# Mutations in an antibody Fv against insulin-like growth factor 1

The target is insulin-like growth factor 1 from Rhinopithecus roxellana. Its binding site spans helices and loops, with acidic side chains beside exposed hydrophobic patches. All structures and binding effects here are computed predictions, not measurements.

Target sequence: GPETLCGAELVDALQFVCGDRGFYFNKPTGYGSSSRRAPQTGIVDECCFRSCDLRRLEMYCAPLKPAKSA

Starting Fv: VH: EVQLVESGGGLVQPGGSLRLSCAASGFTDDITLMNWVRQAPGKGLEWVGQILNKNGSPTTHYAESVKGRFTISRDDSKNSLYLQMNSLKTEDTAVYYCARYEFRPTPQLYWGQGTTVTVSS VL: DIVMTQTPLSLSVTPGQPASISCKSSQSLIGILGKSSLNWVLQKPGQSPQRLIYEVSKRASGVPDRFSGSGSGTDFTLKISRVEAEDVGVYYCMQYRSPSTFGQGTKLEIK

Here is the predicted structure of the unmutated complex.
């Protein structure tokens, strides 16, 4: 069945998957449109109250910081 | 220095209410994962519930024995967490601890000193 | 809820001798990362609990290396290679999937 991930286990998993990138609990929404609502879903709603997998966790990792290079 | 200080315990009759507080200081992690754990006299540790928060959107979970009666909340301006206990029963008599995970730089679990709740006629 | 069962519930140990505590969970504690979500907690007499071991086998800061944890899935063990007087107290295994639950505790005493 679907596996849920909550609390300390959820944060440990995010830190493992995202590493130094860090992570968000709530995905940054694009730019507000009155016709769109989906961007307000957070990792806790998805992973803890529904189902969780590695792909879902990685969606909440922050982008890598660009290296200083030309 | 990291500190957790519980307060608000006392003597209350069955059916009554109490509100416990946990003041936190010295923590640097922007994730707040607070657990309430209790220990009845002469008994083992029992998890009561938790609140997980990052960026102002807290989520809570509760042990089945306290669901519907206990509520965990927070006040970010006071760096404090609360346990509202309603419809208290004699089996809720215990020392109540707050326990907080600090995830960085390495995982740590900090415990307060506890506050005693006695539910008795 | 996941039930955690400890054995033995009480130990009386001569200083310098080893001790071993078993913990069994009613369900697998292996999560989606392949790790088991299991802590060991010690409550010394008159004190608040403190974490000894996290993630089955990792020692918390300041915990001496005579403490070691092992196991996976449903079966876990805490070992103390040489018991010292300061080790007295009640040892709990704790799973941290939600909702978290504790074993009944194992009281360690010195003979």
């Amino acid at each position: 069945g679907p596996e849920t991930l909550c609390g300390a286990e959820l944060v440990d998993a995010l830190q493992f998957v995202c590493g130094d990138r860090g992570f968000y609990f709530n995905k940054p929404t694009g730019y507000g449109s009155s016709s769109r609502r989906a961007p307000q879903t957070g990792i806790v709603d998805e992973c803890c109250f529904r189902s969780c997998d590695l792909r879902r966790l990685e969606m909440y990792c922050a982008p890598l910081k660009p290296a200083k290079s030309a | 220095e990291v500190q957790l200080v519980e307060s608000g315990g006392g003597l209350v009759q069955p059916g009554g209410s109490l509100r416990l507080s946990c003041a936190a200081s010295g923590f640097t992690d922007d994730i707040t994962l607070m657990n309430w754990v209790r220990q009845a006299p002469g008994k083992g540790l029992e998890w009561v519930g938790q609140i997980l928060n990052k960026n102002g959107s807290p989520t809570t979970h509760y042990a089945e024995s306290v669901k519907g009666r206990f509520t965990i909340s927070r006040d970010d301006s006071k760096n404090s967490l609360y346990l509202q206990m309603n419809s208290l029963k004699t089996e809720d008599t215990a020392v109540y601890y707050c326990a907080r995970y600090e995830f960085r730089p390495t995982p740590q679990l900090y415990w307060g000193q506890g506050t005693t709740v006695t539910v008795s006629s | 809820d996941i039930v955690m069962t400890q054995t033995p519930l009480s130990l009386s140990v001569t200083p310098g001798q080893p001790a071993s505590i078993s913990c069994k969970s009613s369900q697998s504690l292996i999560g989606i990362l392949g790790k088991s979500s299991l802590n060991w907690v010690l409550q010394k007499p008159g004190q608040s609990p403190q974490r000894l071991i996290y993630e089955v086998s990792k020692r918390a800061s300041g915990v001496p290396d005579r403490f070691s944890g092992s196991g996976s899935g449903t079966d876990f063990t805490l070992k103390i290679s040489r018991v010292e007087a300061e080790d007295v107290g009640v040892y709990y295994c704790m799973q941290y999937r939600s909702p978290s639950t504790f074993g009944q505790g194992t009281k360690l005493e010195i003979k």

Numbering is sequential along each chain. Each variant is compared with the parent sequence, the best design so far.

## Light-chain serine 37 to arginine

Serine 37 to arginine modifies the light chain, and predicted affinity holds about steady. The serine hydrogen-bonds to target Glu9. Arginine could pair with that acid, but its placement is uncertain. The parent sequence stays.

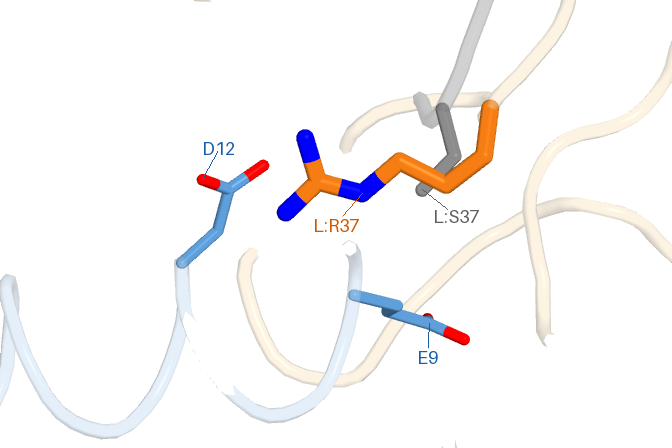
Light-chain serine 37 (gray) to arginine (orange), with target Glu9 and Asp12 in blue. The close-ups each come from a single predicted structure, whose polar contacts are dashed; the text counts only contacts that most of the models share.

## Heavy-chain isoleucine 31 to valine

Following isoleucine 31 to valine, modelled binding is essentially unaltered. Isoleucine rests against target Val11 and Phe23, and valine against Phe23 and Phe25, apparently an even hydrophobic trade. Isoleucine is retained.

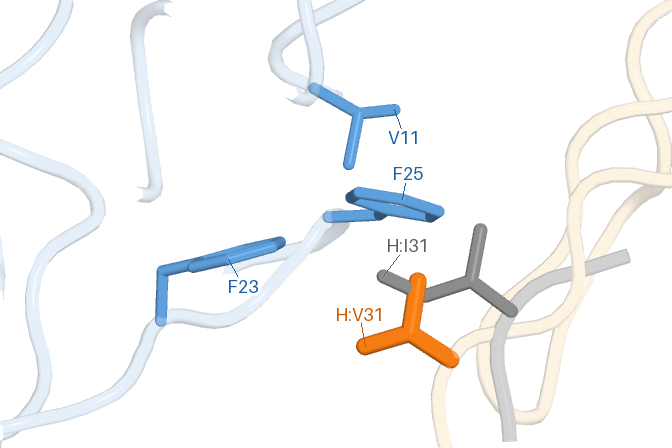
Heavy-chain isoleucine 31 to valine, with target Val11, Phe23 and Phe25.

## Heavy-chain lysine 54 to phenylalanine

For predicted binding, lysine 54 to phenylalanine is neutral. The ring keeps lysine's contact with target Phe25 and adds Asn26 and Val44, while heavy-chain Arg104 gains a hydrogen bond to target Gln15. The extra contacts bring no clear benefit, and lysine stays.

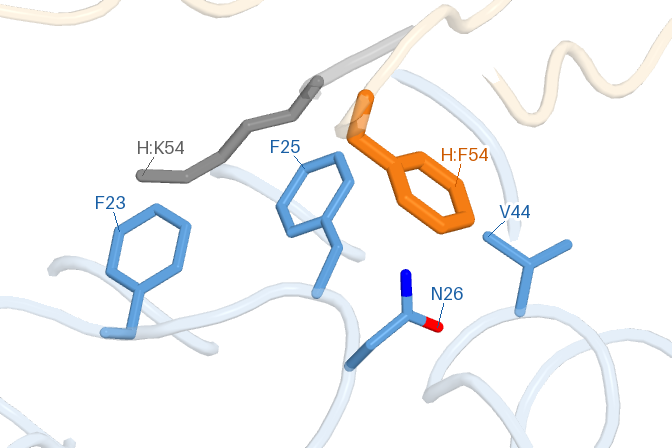
Heavy-chain lysine 54 to phenylalanine, with target Phe25, Asn26 and Val44.

## Heavy-chain arginine 104 to lysine

Assuming the binder acquires arginine 104 to lysine, the modelled complex is probably less stable. Arginine only grazes target Gln15 and Gly19, and lysine cannot be placed reliably, so contacts do not explain the result. Arginine remains.

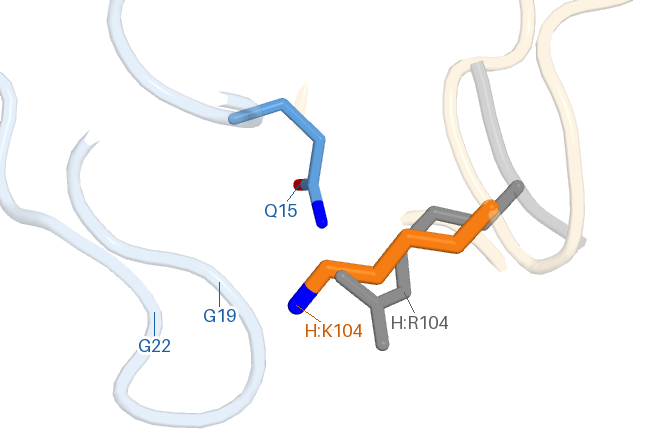
Heavy-chain arginine 104 to lysine, with target Gln15 and Gly19.

## Heavy-chain phenylalanine 103 to serine

In silico, phenylalanine 103 to serine probably lowers affinity. This CDR-H3 ring covers target Ala8, Val11 and Gln15 along a helix. Serine's position is unresolved, but a small polar group presumably cannot replace that packing. The mutation is dropped.

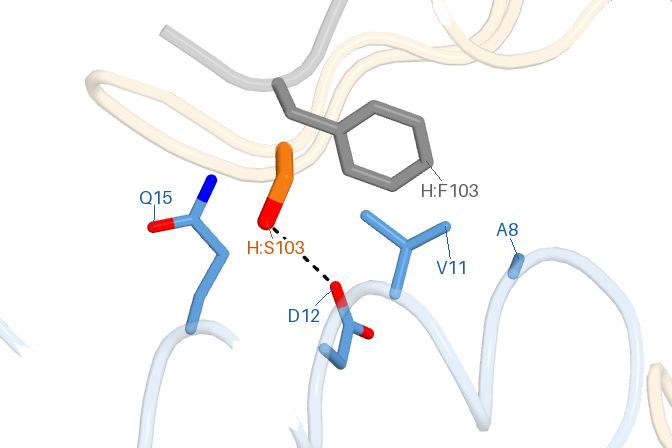
Heavy-chain phenylalanine 103 to serine, with target Ala8, Val11 and Gln15.

## Heavy-chain threonine 59 to serine and light-chain lysine 35 to leucine

Were the binder to take on both mutations, little change in binding would be expected. The threonine meets target Val44 and Phe49, and the lysine lies against target Phe16. Neither replacement is modelled with confidence, and neither is kept.

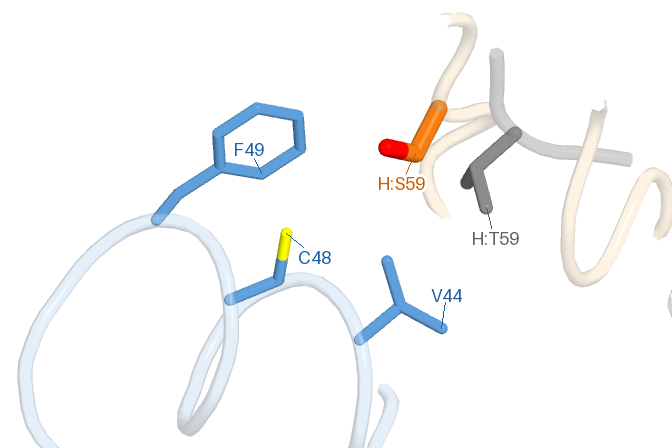
Heavy-chain threonine 59 to serine, with target Val44 and Phe49.

## Light-chain leucine 33 to threonine

Leucine 33 to threonine alters CDR-L1, and computed affinity stays level. Both side chains contact target Ala13 and Phe16, and threonine adds target Leu54. Elsewhere, a hydrogen bond to target Asn26 appears and one to Glu9 disappears, so the changes may cancel. Leucine stays.

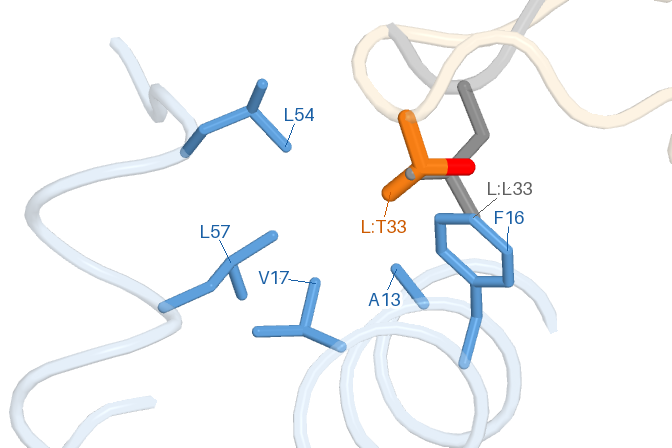
Light-chain leucine 33 to threonine, with target Ala13, Phe16 and Leu54.

## Heavy-chain phenylalanine 103 to isoleucine and light-chain isoleucine 32 to lysine

Following these two mutations, predicted binding is reduced. The phenylalanine covers the helix around target Val11, while light-chain Ile32 sits among target Glu3, Leu5, Cys52 and Asp53. The new geometry is uncertain, but losing the ring or crowding a charge against target Leu5 could be costly. Both are discarded.

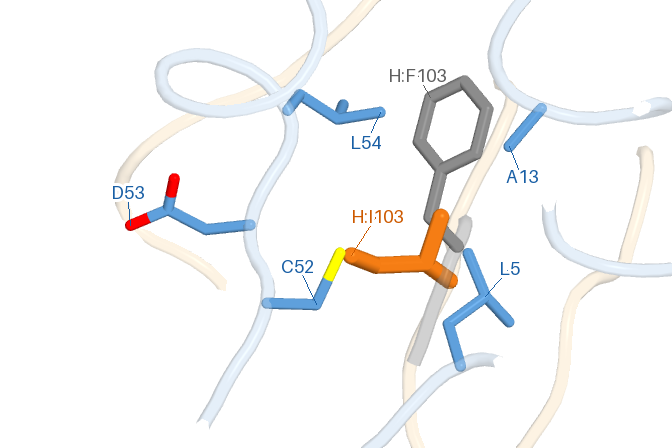
Heavy-chain phenylalanine 103 to isoleucine, with the parent overlaid on the new pose and target Leu5, Cys52 and Asp53 drawn.

## Heavy-chain asparagine 53 to phenylalanine and light-chain arginine 97 to tyrosine

For modelled binding, this pair is neutral. Either residue at heavy-chain position 53 merely brushes target Phe25. Tyrosine trades arginine's salt bridges with target Glu3 and Glu9 for packing against Cys6. New CDR-H2 contacts with target Tyr24, Asn26 and Val44 may compensate. The parent sequence stands.

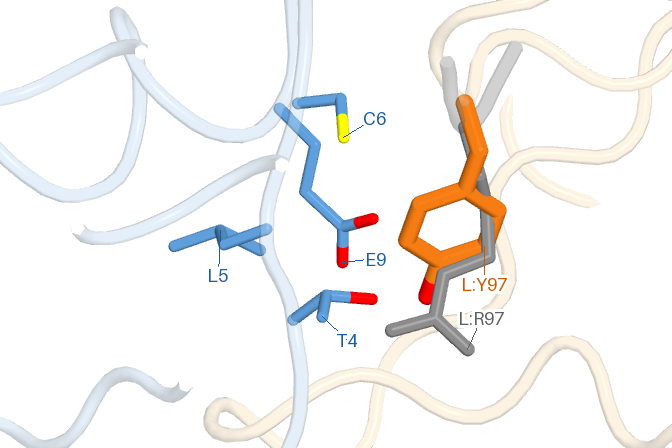
Light-chain arginine 97 to tyrosine, with the parent overlaid on the new pose and target Cys6 and Glu9 drawn.

## Heavy-chain arginine 104 to leucine and light-chain lysine 35 to leucine

Assuming the binder acquires both leucines, the computed complex is probably less stable. The arginine skims target Gln15 and Gly19, and the lysine contacts target Phe16. Neither leucine has a dependable position, though losing two positive charges may suit this acidic site poorly. Neither is adopted.

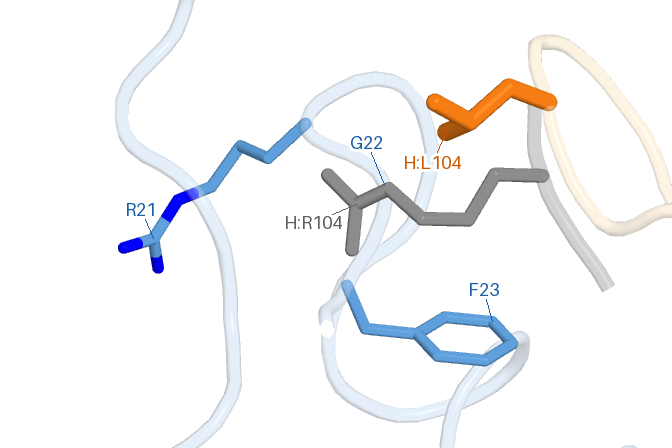
Heavy-chain arginine 104 to leucine, with the parent overlaid on the new pose and target Arg21, Gly22 and Phe23 drawn.

## Heavy-chain leucine 33 to phenylalanine and phenylalanine 103 to tyrosine

In silico, these mutations together probably lower affinity. The leucine lies against target Gly7 and Ala8, and the original phenylalanine also touches Ala8. Such a close approach to the helix may leave little room for added bulk, although the variant's structure is uncertain. It is set aside.

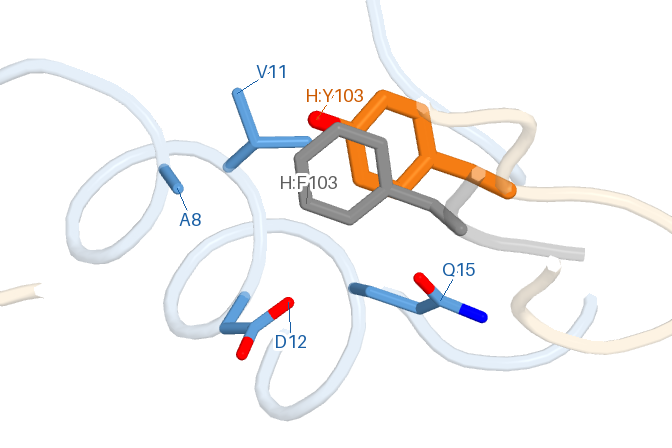
Heavy-chain phenylalanine 103 to tyrosine, with target Ala8, Val11 and Gln15.

## Heavy-chain lysine 54 to tyrosine and light-chain serine 98 to methionine

Were the binder to take on this pair, the predicted result would be improved binding. Tyrosine keeps lysine's contact with target Phe25, adds Tyr24 and hydrogen-bonds to the Phe23 backbone. Methionine, like serine, touches target Cys6, whose disulfide may suit a more hydrophobic neighbor. Heavy-chain Ser57 also gains a hydrogen bond to target Asn26. The two contributions cannot be separated, and both mutations enter the parent sequence.

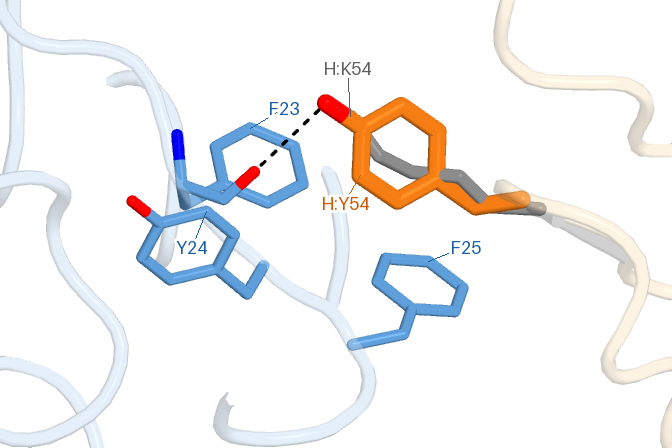
Heavy-chain lysine 54 to tyrosine, with target Phe23, Tyr24 and Phe25.

## Heavy-chain proline 107 to threonine

Proline 107 to threonine modifies CDR-H3, and predicted affinity rises. Proline makes no lasting contact and cannot donate a hydrogen bond, whereas threonine rests against target Asp12 and hydrogen-bonds to it. This plausibly outweighs the loss of the heavy-chain Ser57 bond to target Asn26 and of heavy-chain Leu52 packing against target Val11. Threonine is carried forward.

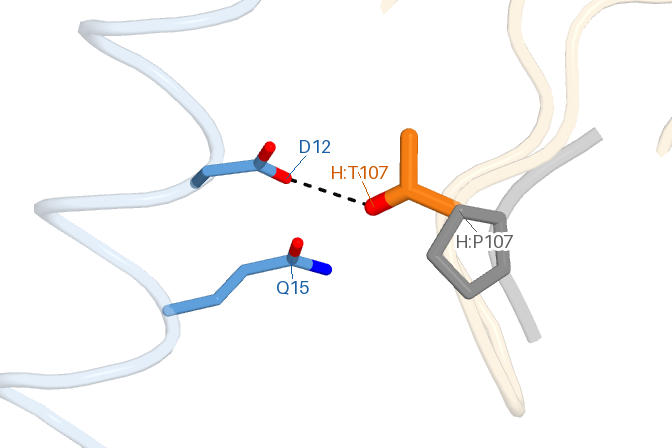
Heavy-chain proline 107 to threonine, with target Asp12 and Gln15.

## Heavy-chain isoleucine 31 to valine and light-chain serine 37 to arginine

Following this combination, modelled binding is greatly reduced. In the parent sequence, the isoleucine contacts target Val11, Phe23 and Phe25, and the serine bonds to target Glu9. Neither replacement is reliably placed, leaving the loss unexplained. Each is neutral alone in the starting Fv, so the pairing or the changed background may matter. Neither is kept.

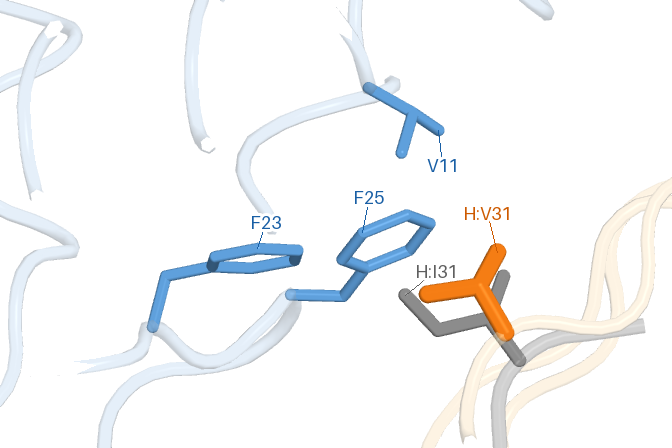
Heavy-chain isoleucine 31 to valine, with target Val11, Phe23 and Phe25.

## Heavy-chain tyrosine 54 to lysine and serine 57 to valine

For predicted binding, this pair is beneficial. The restored lysine lies against target Phe23 and Phe25, giving up tyrosine's hydrogen bond and its contact with target Tyr24. Serine only brushes target Asn26, and valine has no persistent partner. The contacts do not explain the gain, and neither mutation can be credited alone. This variant becomes the parent sequence.

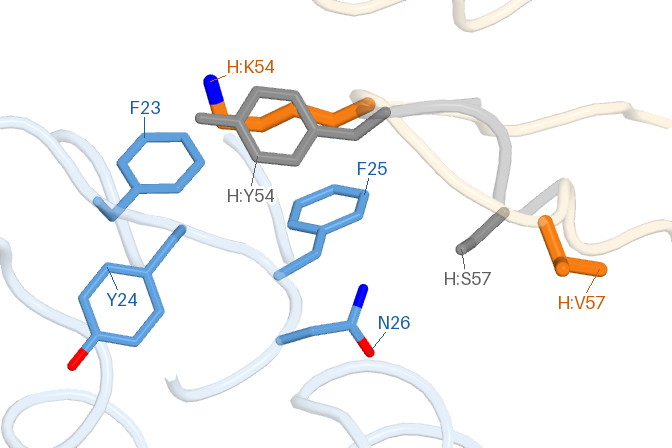
Heavy-chain tyrosine 54 to lysine and serine 57 to valine, with target Phe23, Tyr24, Phe25 and Asn26.

## Heavy-chain leucine 52 to glutamine and threonine 107 to tyrosine

Assuming the binder acquires both mutations, the complex is expected to be far less stable. Glutamine touches target Val44 in place of leucine's partner, Phe25. Tyrosine preserves the hydrogen bond to target Asp12 and adds packing there and at Gln15, while CDR-H1 contacts shift. A polar amide in a hydrophobic patch, or the larger ring, may disturb the fit. The parent sequence stays.

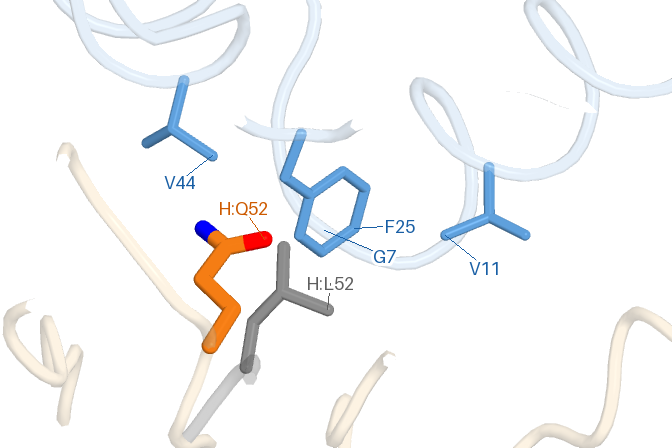
Heavy-chain leucine 52 to glutamine, with target Phe25 and Val44.

## Heavy-chain lysine 54 to phenylalanine and light-chain glycine 31 to tyrosine

In silico, these mutations should lower affinity sharply. Phenylalanine keeps lysine's contacts with target Phe23 and Phe25. Glycine scarcely reaches target Glu9, whereas tyrosine presses against Leu5 and Glu9, and contacts elsewhere with target Glu3, Val17 and Phe49 disappear. Since the phenylalanine is neutral in the starting Fv, tyrosine may be distorting CDR-L1, though no variant isolates it. Both are dropped.

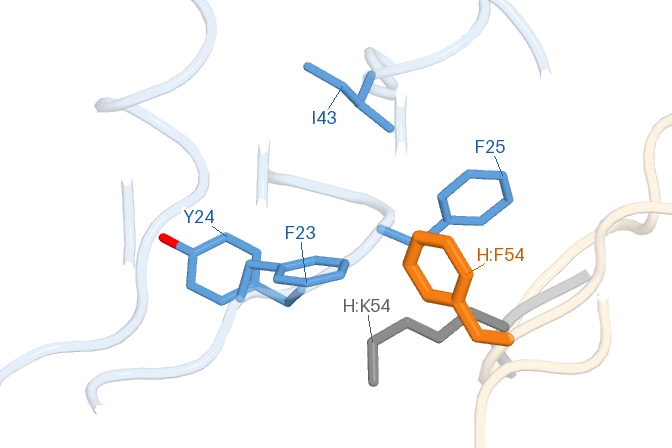
Heavy-chain lysine 54 to phenylalanine, with target Phe23 and Phe25.

## The final design and what the target favors

The best design carries heavy-chain serine 57 to valine, heavy-chain proline 107 to threonine and light-chain serine 98 to methionine. It is predicted to bind far better than the starting Fv, with moderate confidence in the modelled interface.

Final Fv: VH: EVQLVESGGGLVQPGGSLRLSCAASGFTDDITLMNWVRQAPGKGLEWVGQILNKNGVPTTHYAESVKGRFTISRDDSKNSLYLQMNSLKTEDTAVYYCARYEFRPTTQLYWGQGTTVTVSS VL: DIVMTQTPLSLSVTPGQPASISCKSSQSLIGILGKSSLNWVLQKPGQSPQRLIYEVSKRASGVPDRFSGSGSGTDFTLKISRVEAEDVGVYYCMQYRMPSTFGQGTKLEIK

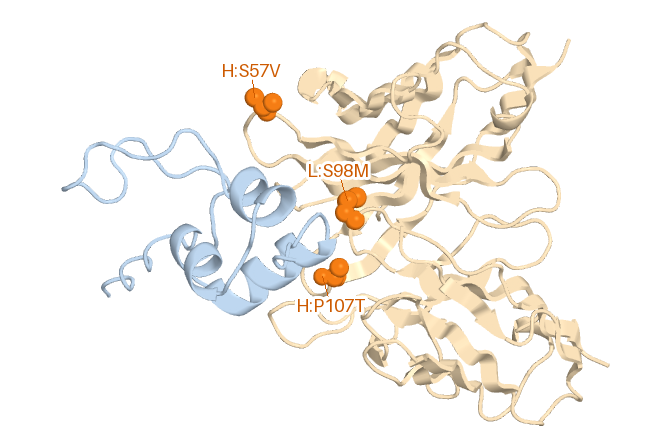
The final complex, with the target pale blue, the binder pale orange and side chains that differ from the start as orange spheres.

The predictions favor hydrophobic cover from heavy-chain Ile31, Leu33 and Phe103 over the helix around target Ala8 and Val11. Heavy-chain Leu52 and Lys54 meet target Phe25, and an aromatic residue in place of that lysine offers no consistent advantage. Nonpolar light-chain Ile32, Leu33 and Met98 cover target Leu5, Phe16 and Cys6, respectively, although threonine is tolerated in place of that light-chain leucine.

For the target's acids, the models favor small hydrogen-bond donors: heavy-chain Thr107 for Asp12 and light-chain Ser37 for Glu9. Light-chain Arg97 adds salt bridges but appears replaceable, while heavy-chain Phe103 and Arg104 are probably best kept. On the less direct evidence of paired mutations, the predictions disfavor extra bulk at light-chain position 31 or heavy-chain positions 33 and 107, lysine at light-chain position 32, glutamine at heavy-chain position 52, and heavy-chain Val31 combined with light-chain Arg37.